A lone tryptophan stood out at the binding site of the target, a DUF4240 domain-containing protein from Streptomyces. It shared a largely helical surface with several phenylalanines, a valine and a methionine, and a 93-residue minibinder was modelled against that surface. All structures and outcomes here were computed rather than measured, so every statement about binding is a prediction.

Target sequence: MIVPDPSVAPAAVLAHVRALCEVVLRSEDVERLADFQDTFDQAGARTYACLLYTLGKRDSALYWWRFAAGAGDPLAAHLLAAHHAAVGLTPDARVWRAFAQMLGFTLDEHLPKPVHTETALAEAFASEIPWDNARGAFLSGFPRDLATR

Starting binder: MSLTDKEKARELLKIVIEFFKELNKRGINKNSALVKMSEEELLKRLDKAYEESGPLVFIFFEEEAGFMKNLVKKSGSKKLKKLYEKFMKIFNQ

Predicted complex (target, then binder):
Amino acid sequence: MIVPDPSVAPAAVLAHVRALCEVVLRSEDVERLADFQDTFDQAGARTYACLLYTLGKRDSALYWWRFAAGAGDPLAAHLLAAHHAAVGLTPDARVWRAFAQMLGFTLDEHLPKPVHTETALAEAFASEIPWDNARGAFLSGFPRDLATR
Amino acid sequence: MSLTDKEKARELLKIVIEFFKELNKRGINKNSALVKMSEEELLKRLDKAYEESGPLVFIFFEEEAGFMKNLVKKSGSKKLKKLYEKFMKIFNQ
Repeated sequence: MIVPDPSVAPAAVLAHVRALCEVVLRSEDVERLADFQDTFDQAGARTYACLLYTLGKRDSALYWWRFAAGAGDPLAAHLLAAHHAAVGLTPDARVWRAFAQMLGFTLDEHLPKPVHTETALAEAFASEIPWDNARGAFLSGFPRDLATR
Repeated sequence: MSLTDKEKARELLKIVIEFFKELNKRGINKNSALVKMSEEELLKRLDKAYEESGPLVFIFFEEEAGFMKNLVKKSGSKKLKKLYEKFMKIFNQ
């Protein structure tokens, strides 16, 4: 998979971010949402951020991607880099790209494996989790401490 | 003798790696790139990131400081607390 050049195709880079979110949300990593706040699981946090991003809760998504990247999730750093590049925040995009490179990000290695196509398991699981940011207290406490650094 | 910024970044990364290895012993963050890659490889990647981005790599350590603080607070671990304090002493130099 080739990452689009943001200087000439920012809409294509944004579509790339959204496509990766969809891959994550159809992946085995959805199961990690069940215990993410008890285990501080970086893949769970990144998966939660991908869901928030697709729901239009962009600021919350960026917050949880930053948490996941800090916990050592290379895909989260890549998603942050791509998002910031797509919206024209080039210095931020450069930082997150360096983060992703340092964590060893490659799409082959860090793109999570899909669940079986058309399985209801991932969708049923997602429907049972309160995804509303107003219910952030369900997953709360932890995010605010990270946001105020 | 004081550390250069590059030497400072390398020392901070070594502490981060040790922190994550301790977390891994406790079953936390097992799949983190900071545990899966060798210290040698991570330092090599830091050197390359420093060449490309300069002091902006310290934003990475800002994020790590926040993560480490939270884990110390929630775990109550004396060993993690000592690592975090060592990290912060160098980070604030």

At the start, the binder's third helix ran from target V95 and W96, past F99, G70 and A71, to F40. Its second helix met target M102, and a loop reached target G72 and L103. Each variant was built on and compared with the baseline, the best design up to that point.

## Variant 1: E64A

E64A scored far above the starting design and became the baseline. In binder helix 3, the glutamate had pressed against target G70, whereas alanine only grazed it. Glycine has no side chain to pair with a charge, so the swap probably removed the cost of burying a carboxylate. Binder N29 also gained a hydrogen bond to the backbone of target Q42, and binder I59 reached target F99, although binder E63 lost its salt bridge to target R66 in this model.

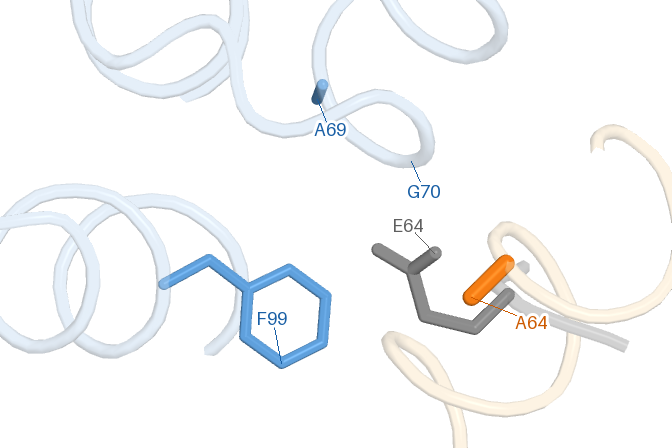
E64A is shown with the old side chain in gray, the new one in orange, and target A69, G70 and F99 in blue. In every panel, a dashed line is a polar contact in that particular model; the description keeps to bonds found in a majority of the models.

## Variant 2: N70V/L71Q

N70V/L71Q was expected to help, and both helix 3 swaps were carried forward. Asparagine had only skimmed target F40 and P143, while valine settled against target F40 and F67, nonpolar rings suited to its methyl groups. Glutamine replaced leucine's packing on target F40 with hydrogen bonds to the backbone of T39 and F40. Either swap, or both, could have supplied the gain.

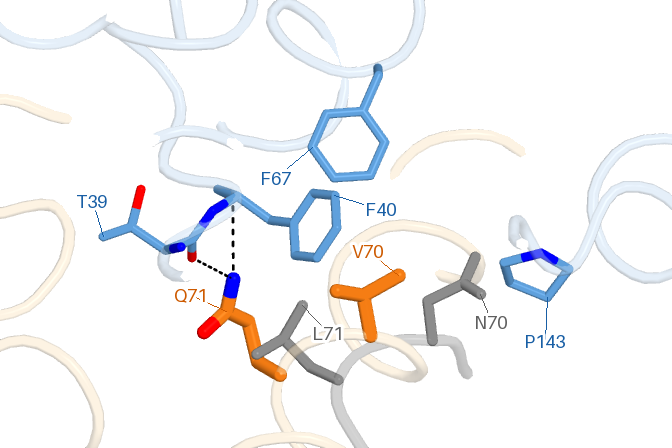
N70V/L71Q is shown beside target T39, F40, F67 and P143.

## Variant 3: N29K/L34F

The loop swaps N29K/L34F scored level with the baseline and were not kept. Lysine gave up asparagine's hydrogen bonds to the backbone of target Q42 and A71 and lay against D41 instead. Phenylalanine retained leucine's contacts with target G72 and L103 and added A71. The extra packing may have offset the lost bonds, or neither may have mattered much.

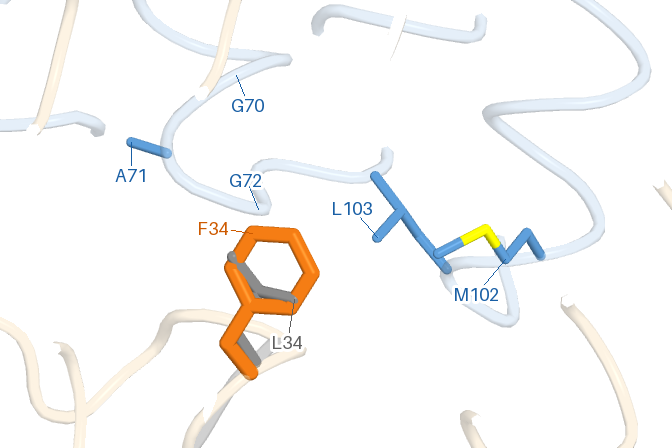
L34F appears with target A71, G72 and L103.

## Variant 4: E62W

E62W made no appreciable difference, so the baseline stood. This helix 3 glutamate had only brushed target R149, and tryptophan found no lasting contact. A large ring offers little without a surface to cover.

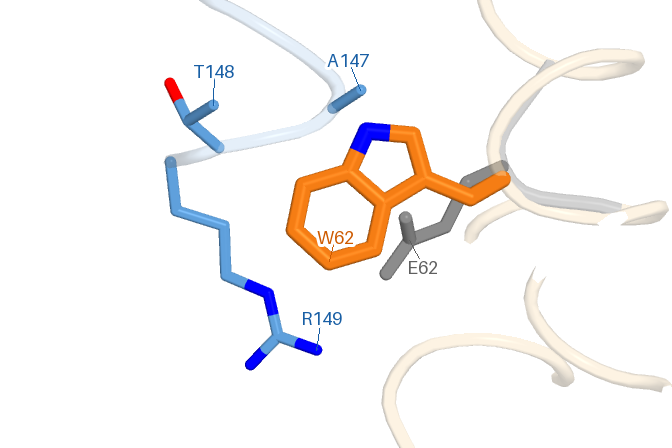
E62W is drawn near target A147, T148 and R149.

## Variant 5: E52R/L56F/E63D

E52R/L56F/E63D was expected neither to help nor to hurt and was set aside. In helix 2, arginine turned a glancing contact with target Q101 into a hydrogen bond. In helix 3, phenylalanine covered target V95 as leucine had, and the shorter aspartate preserved the salt bridge to target R66, which was present again in the baseline. Much of the chemistry was therefore conserved.

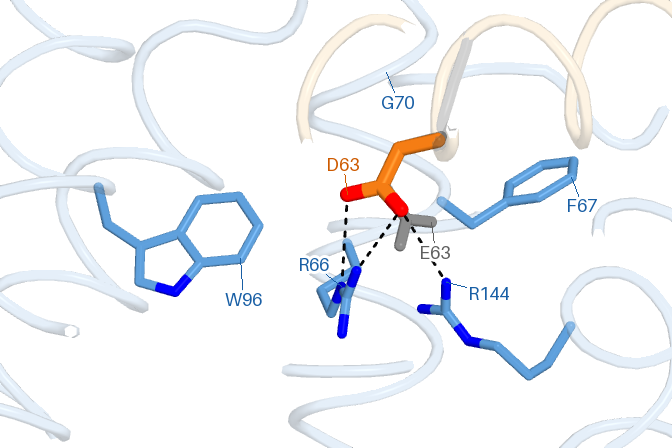
E63D is shown among target R66, F67, G70, W96 and R144.

## Variant 6: E62F

With E62F, the design again scored alongside the baseline, and glutamate stayed. Like tryptophan, phenylalanine lost the faint contact with target R149 and made no stable one of its own, suggesting that position 62 lay outside the working interface.

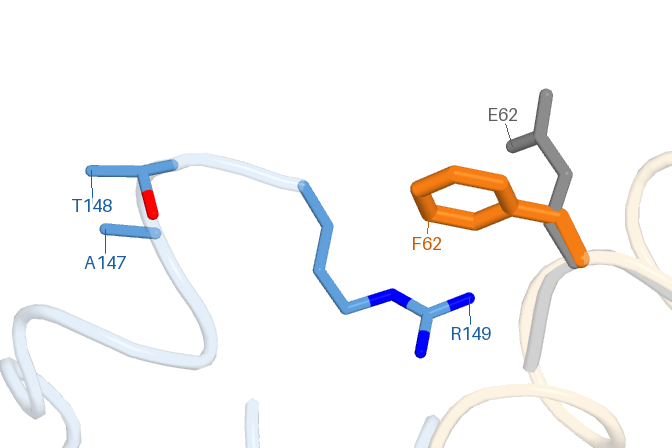
E62F appears near target A147, T148 and R149.

## Variant 7: M37L/L56R

M37L/L56R roughly tied with the baseline and was dropped. Loop position 37 remained at the fringe of target M102 and L103. Arginine at 56 kept the contact with target V95, reached P91 and formed a salt bridge with D92. Elsewhere, binder A33 lost its backbone hydrogen bond to target G72. Exposed salt bridges compete with water, which may have limited the value of the new one.

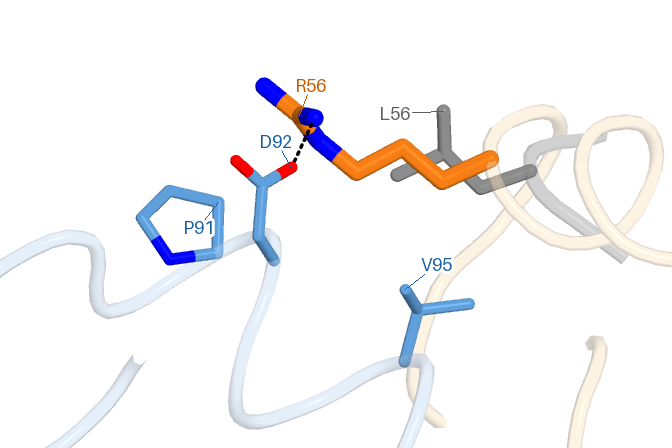
L56R is shown with target P91, D92 and V95.

## Variant 8: F67W

F67W scored below the baseline, so the binder kept its phenylalanine. Both rings, projecting from helix 3, lay against the target's own F67 and A71, and tryptophan added a hydrogen bond to the backbone of target F40. However, binder N29 and A33 lost their hydrogen bonds to target Q42 and G72. The larger ring plausibly disturbed the seating of the binder's loop.

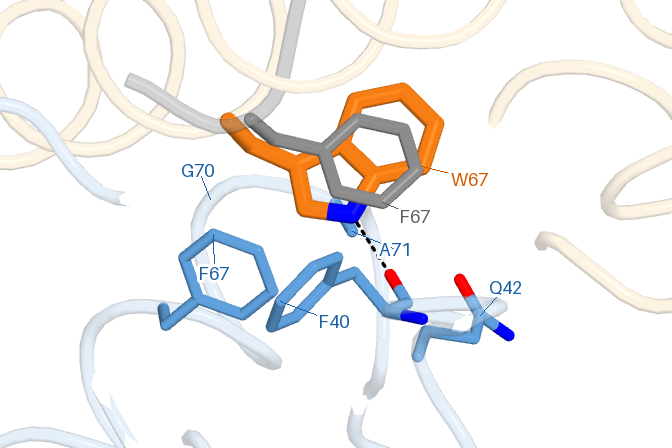
Binder F67W is drawn among target F40, Q42, F67, G70 and A71.

## Variant 9: A64Y/Q71T/N92S

A64Y/Q71T/N92S left the prediction essentially unchanged and was not adopted. Tyrosine rested on target G70 and F99, where alanine had made little contact. Threonine lost glutamine's bonds to the backbone of target T39 and F40, while position 92 in helix 4 stayed off the interface. Gains and losses may have cancelled, but the room for tyrosine suggested that the trouble with E64 had been charge more than size.

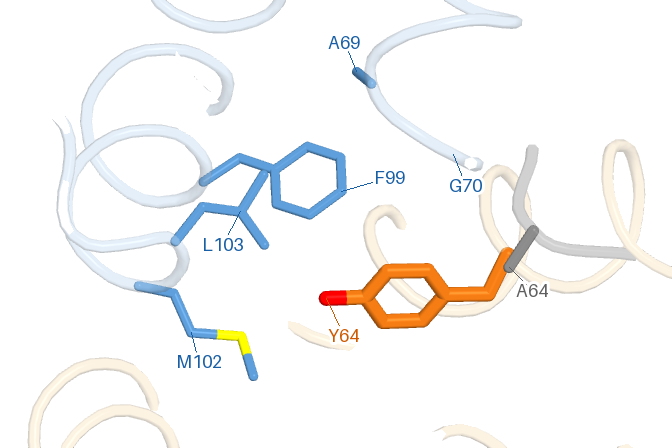
A64Y is shown beside target G70, F99, M102 and L103.

## Variant 10: K74H

K74H scored about the same as the baseline, and lysine was retained. The contact made by this helix 3 position moved from target T39 to F40, apparently an even exchange along the same target loop.

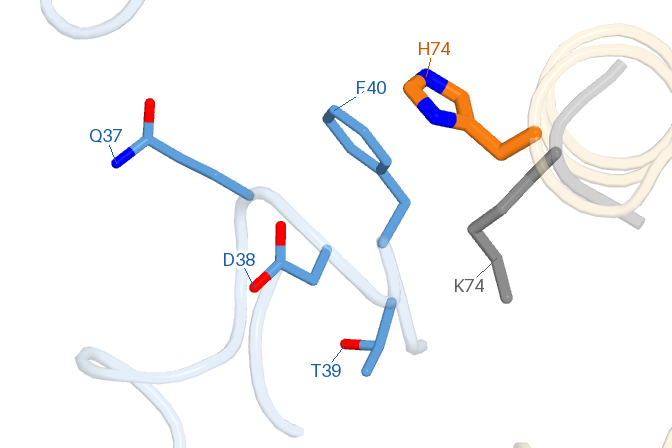
K74H appears with target Q37, D38, T39 and F40.

## Variant 11: K69I/N92E

No real change was predicted for K69I/N92E, and neither swap was kept. Position 69 in helix 3 and position 92 in helix 4 had no persistent target contact before or after, which probably explains why their charge mattered so little.

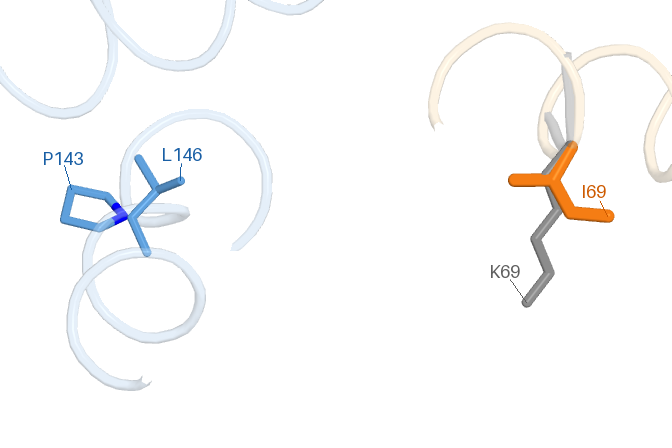
K69I is drawn near target P143 and L146.

## Variant 12: R45K/K69E/Y84F

R45K/K69E/Y84F came out even with the baseline, which remained in place. Lysine in helix 2 still leaned on target M102 but lacked arginine's hydrogen bond to the backbone of Q101. Positions 69 and 84 did not engage the target. The bond thus seemed dispensable, at least while a long side chain still covered the methionine.

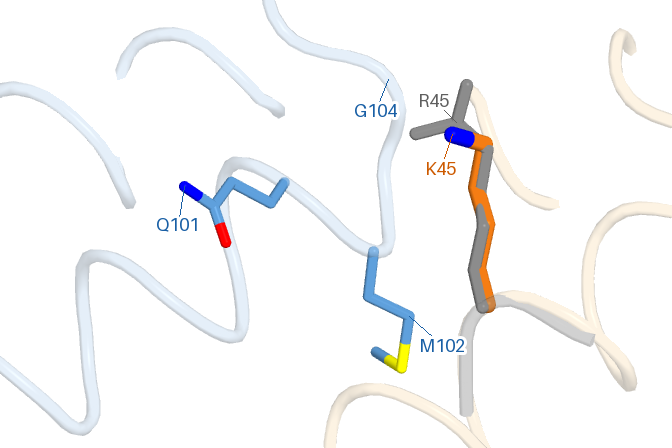
R45K is shown with target Q101, M102 and G104.

## Variant 13: N29T/R45Y

N29T/R45Y was expected to hurt badly and was rejected. Threonine lost asparagine's hold on target Q42 and A71. Tyrosine gave up both the hydrogen bond to target Q101 and the packing on M102. The whole binder shifted, and binder V70 and Q71 lost their respective links to target F67 and T39.

Lysine had been tolerated at each position in separate variants, but had kept some target contact in both. Releasing both points together may have unseated the binder, although either swap alone could have been responsible.

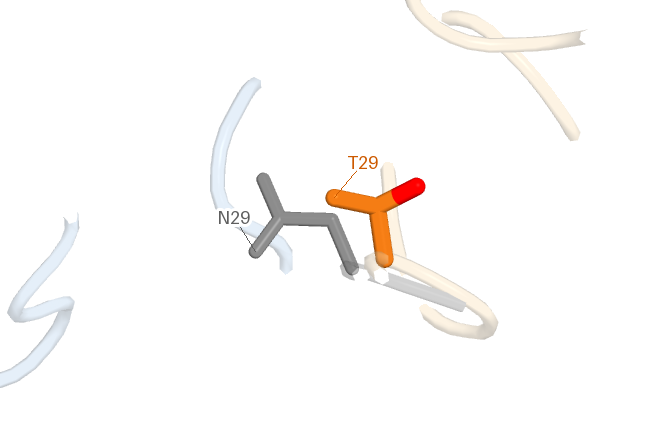
N29T is shown with the old binder laid onto the new pose, with no target residue close enough to draw.

## Variant 14: L42Y/L56M/I59V

L42Y/L56M/I59V scored on a par with the baseline and went no further. Position 42 in helix 2 hardly reached target M102 with either side chain. Methionine at 56 spread from target V95 to P91 and D92, while valine at 59 held target W96 and traded F99 for V95. This patch appeared to accept several nonpolar shapes.

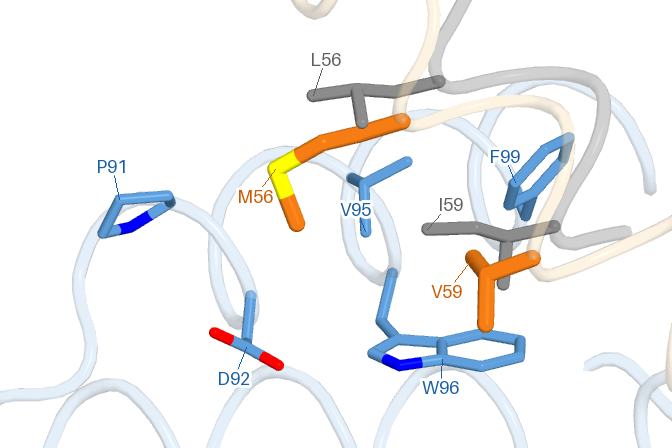
L56M/I59V is drawn with target P91, D92, V95, W96 and F99.

## Variant 15: S32N/A49F/F60M

The predicted effect of S32N/A49F/F60M was neutral, and the baseline held. Asparagine kept serine's bond to the backbone of target A71 and added one to Q42. In helix 2, phenylalanine covered target V95, A98, F99 and M102, far more than alanine had. Methionine at 60 kept target F99 and M102 but lost L103, and binder A33 lost its bond to target G72 and its packing on P74. These losses may have balanced the added contact.

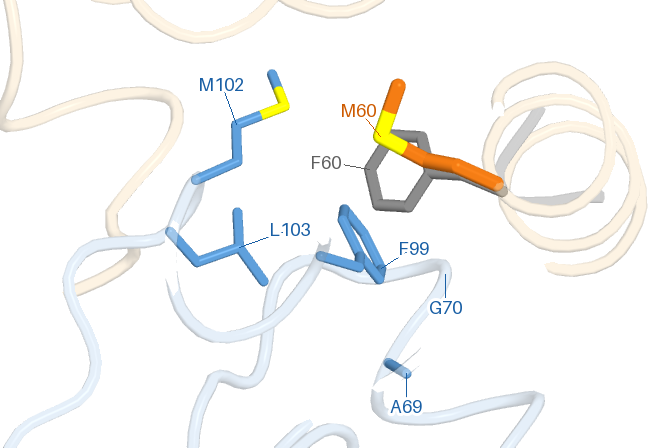
F60M appears beside target G70, F99, M102 and L103.

## Variant 16: E63Y

E63Y scored neither clearly above nor below the baseline and was not retained. Tyrosine forfeited the salt bridge but lay against target R66 and W96. Aromatic rings pair well with both arginine and tryptophan, so packing may have stood in for charge attraction.

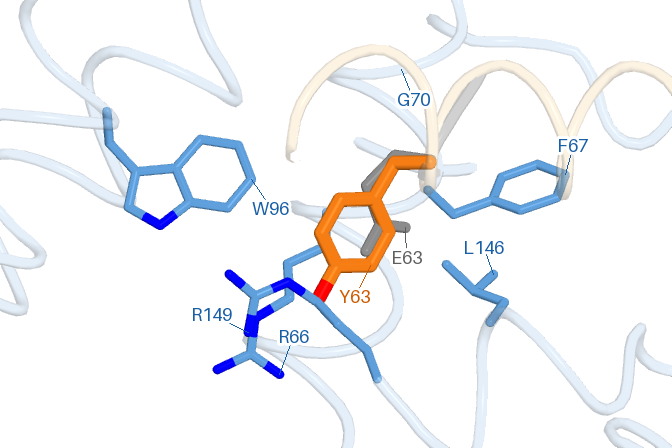
E63Y is shown among target R66, F67, W96, L146 and R149.

## Variant 17: F20N/S53V/V70L

F20N/S53V/V70L scored above the baseline and replaced it. In helix 2, valine nestled against target R94, V95 and A98, a patch serine had scarcely reached. Leucine at 70 kept target F40 and F67 and extended to L146. In helix 1, asparagine largely withdrew from target A71, where phenylalanine had rested. Fuller nonpolar packing at 53 and 70 is a reasonable explanation, though none of these swaps was tested alone.

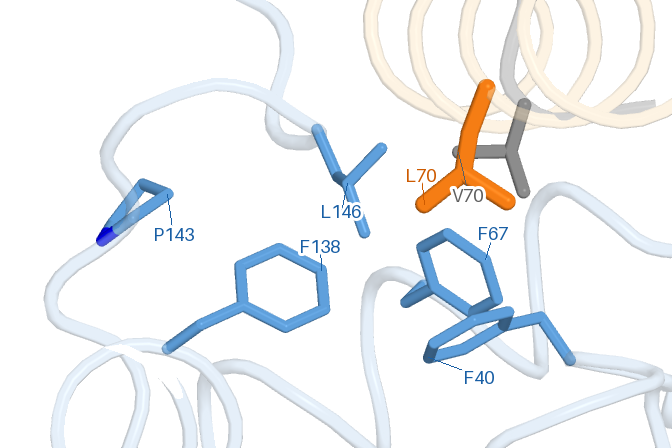
V70L is drawn with target F40, F67, F138, P143 and L146.

## The resulting design and what the target favored

Variant 17 was the best overall. It carried F20N/S53V/E64A/N70L/L71Q relative to the start, scored far above that design, and had a confidently predicted interface.

Final binder: MSLTDKEKARELLKIVIEFNKELNKRGINKNSALVKMSEEELLKRLDKAYEEVGPLVFIFFEEAAGFMKLQVKKSGSKKLKKLYEKFMKIFNQ

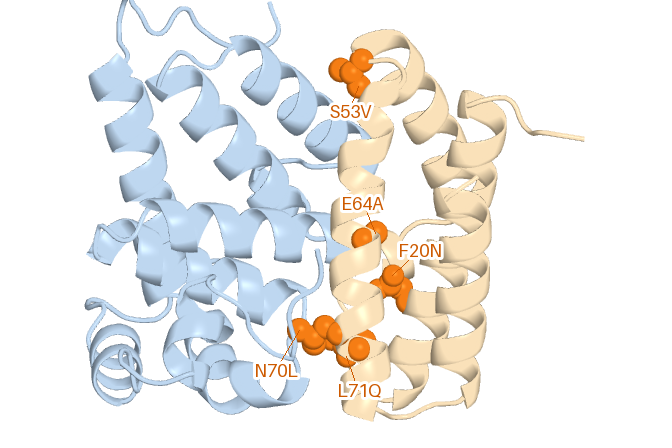
The final complex is shown with the target in pale blue, the binder in pale orange, and the side chains that differ from the start as orange spheres.

The predictions favored a binder that covered two nonpolar regions. Binder V53, L56, I59 and F60, with L46 and A49, lined the target helix bearing V95, W96, F99 and M102. Binder F67 and L70 covered the region around target F40, F67, A71 and L146. Between them, target G70 was best faced by an uncharged residue at binder position 64, where alanine gave the only gain traceable to a single swap.

Around this core, the favored design made hydrogen bonds to the target backbone through N29, S32, A33, R45, Q71 and K74, although several of these bonds could be lost without a clear penalty. Binder position 63 accepted either acid or a tyrosine opposite target R66, and position 56 accepted varied side chains that reached target V95.

The predictions argued against glutamate at binder position 64, tryptophan at 67, and threonine at 29 combined with tyrosine at 45. They gave no reason to alter positions 62, 69 or 92, and extra contacts often brought no expected benefit when others, particularly those of the binder's loop, were lost in exchange.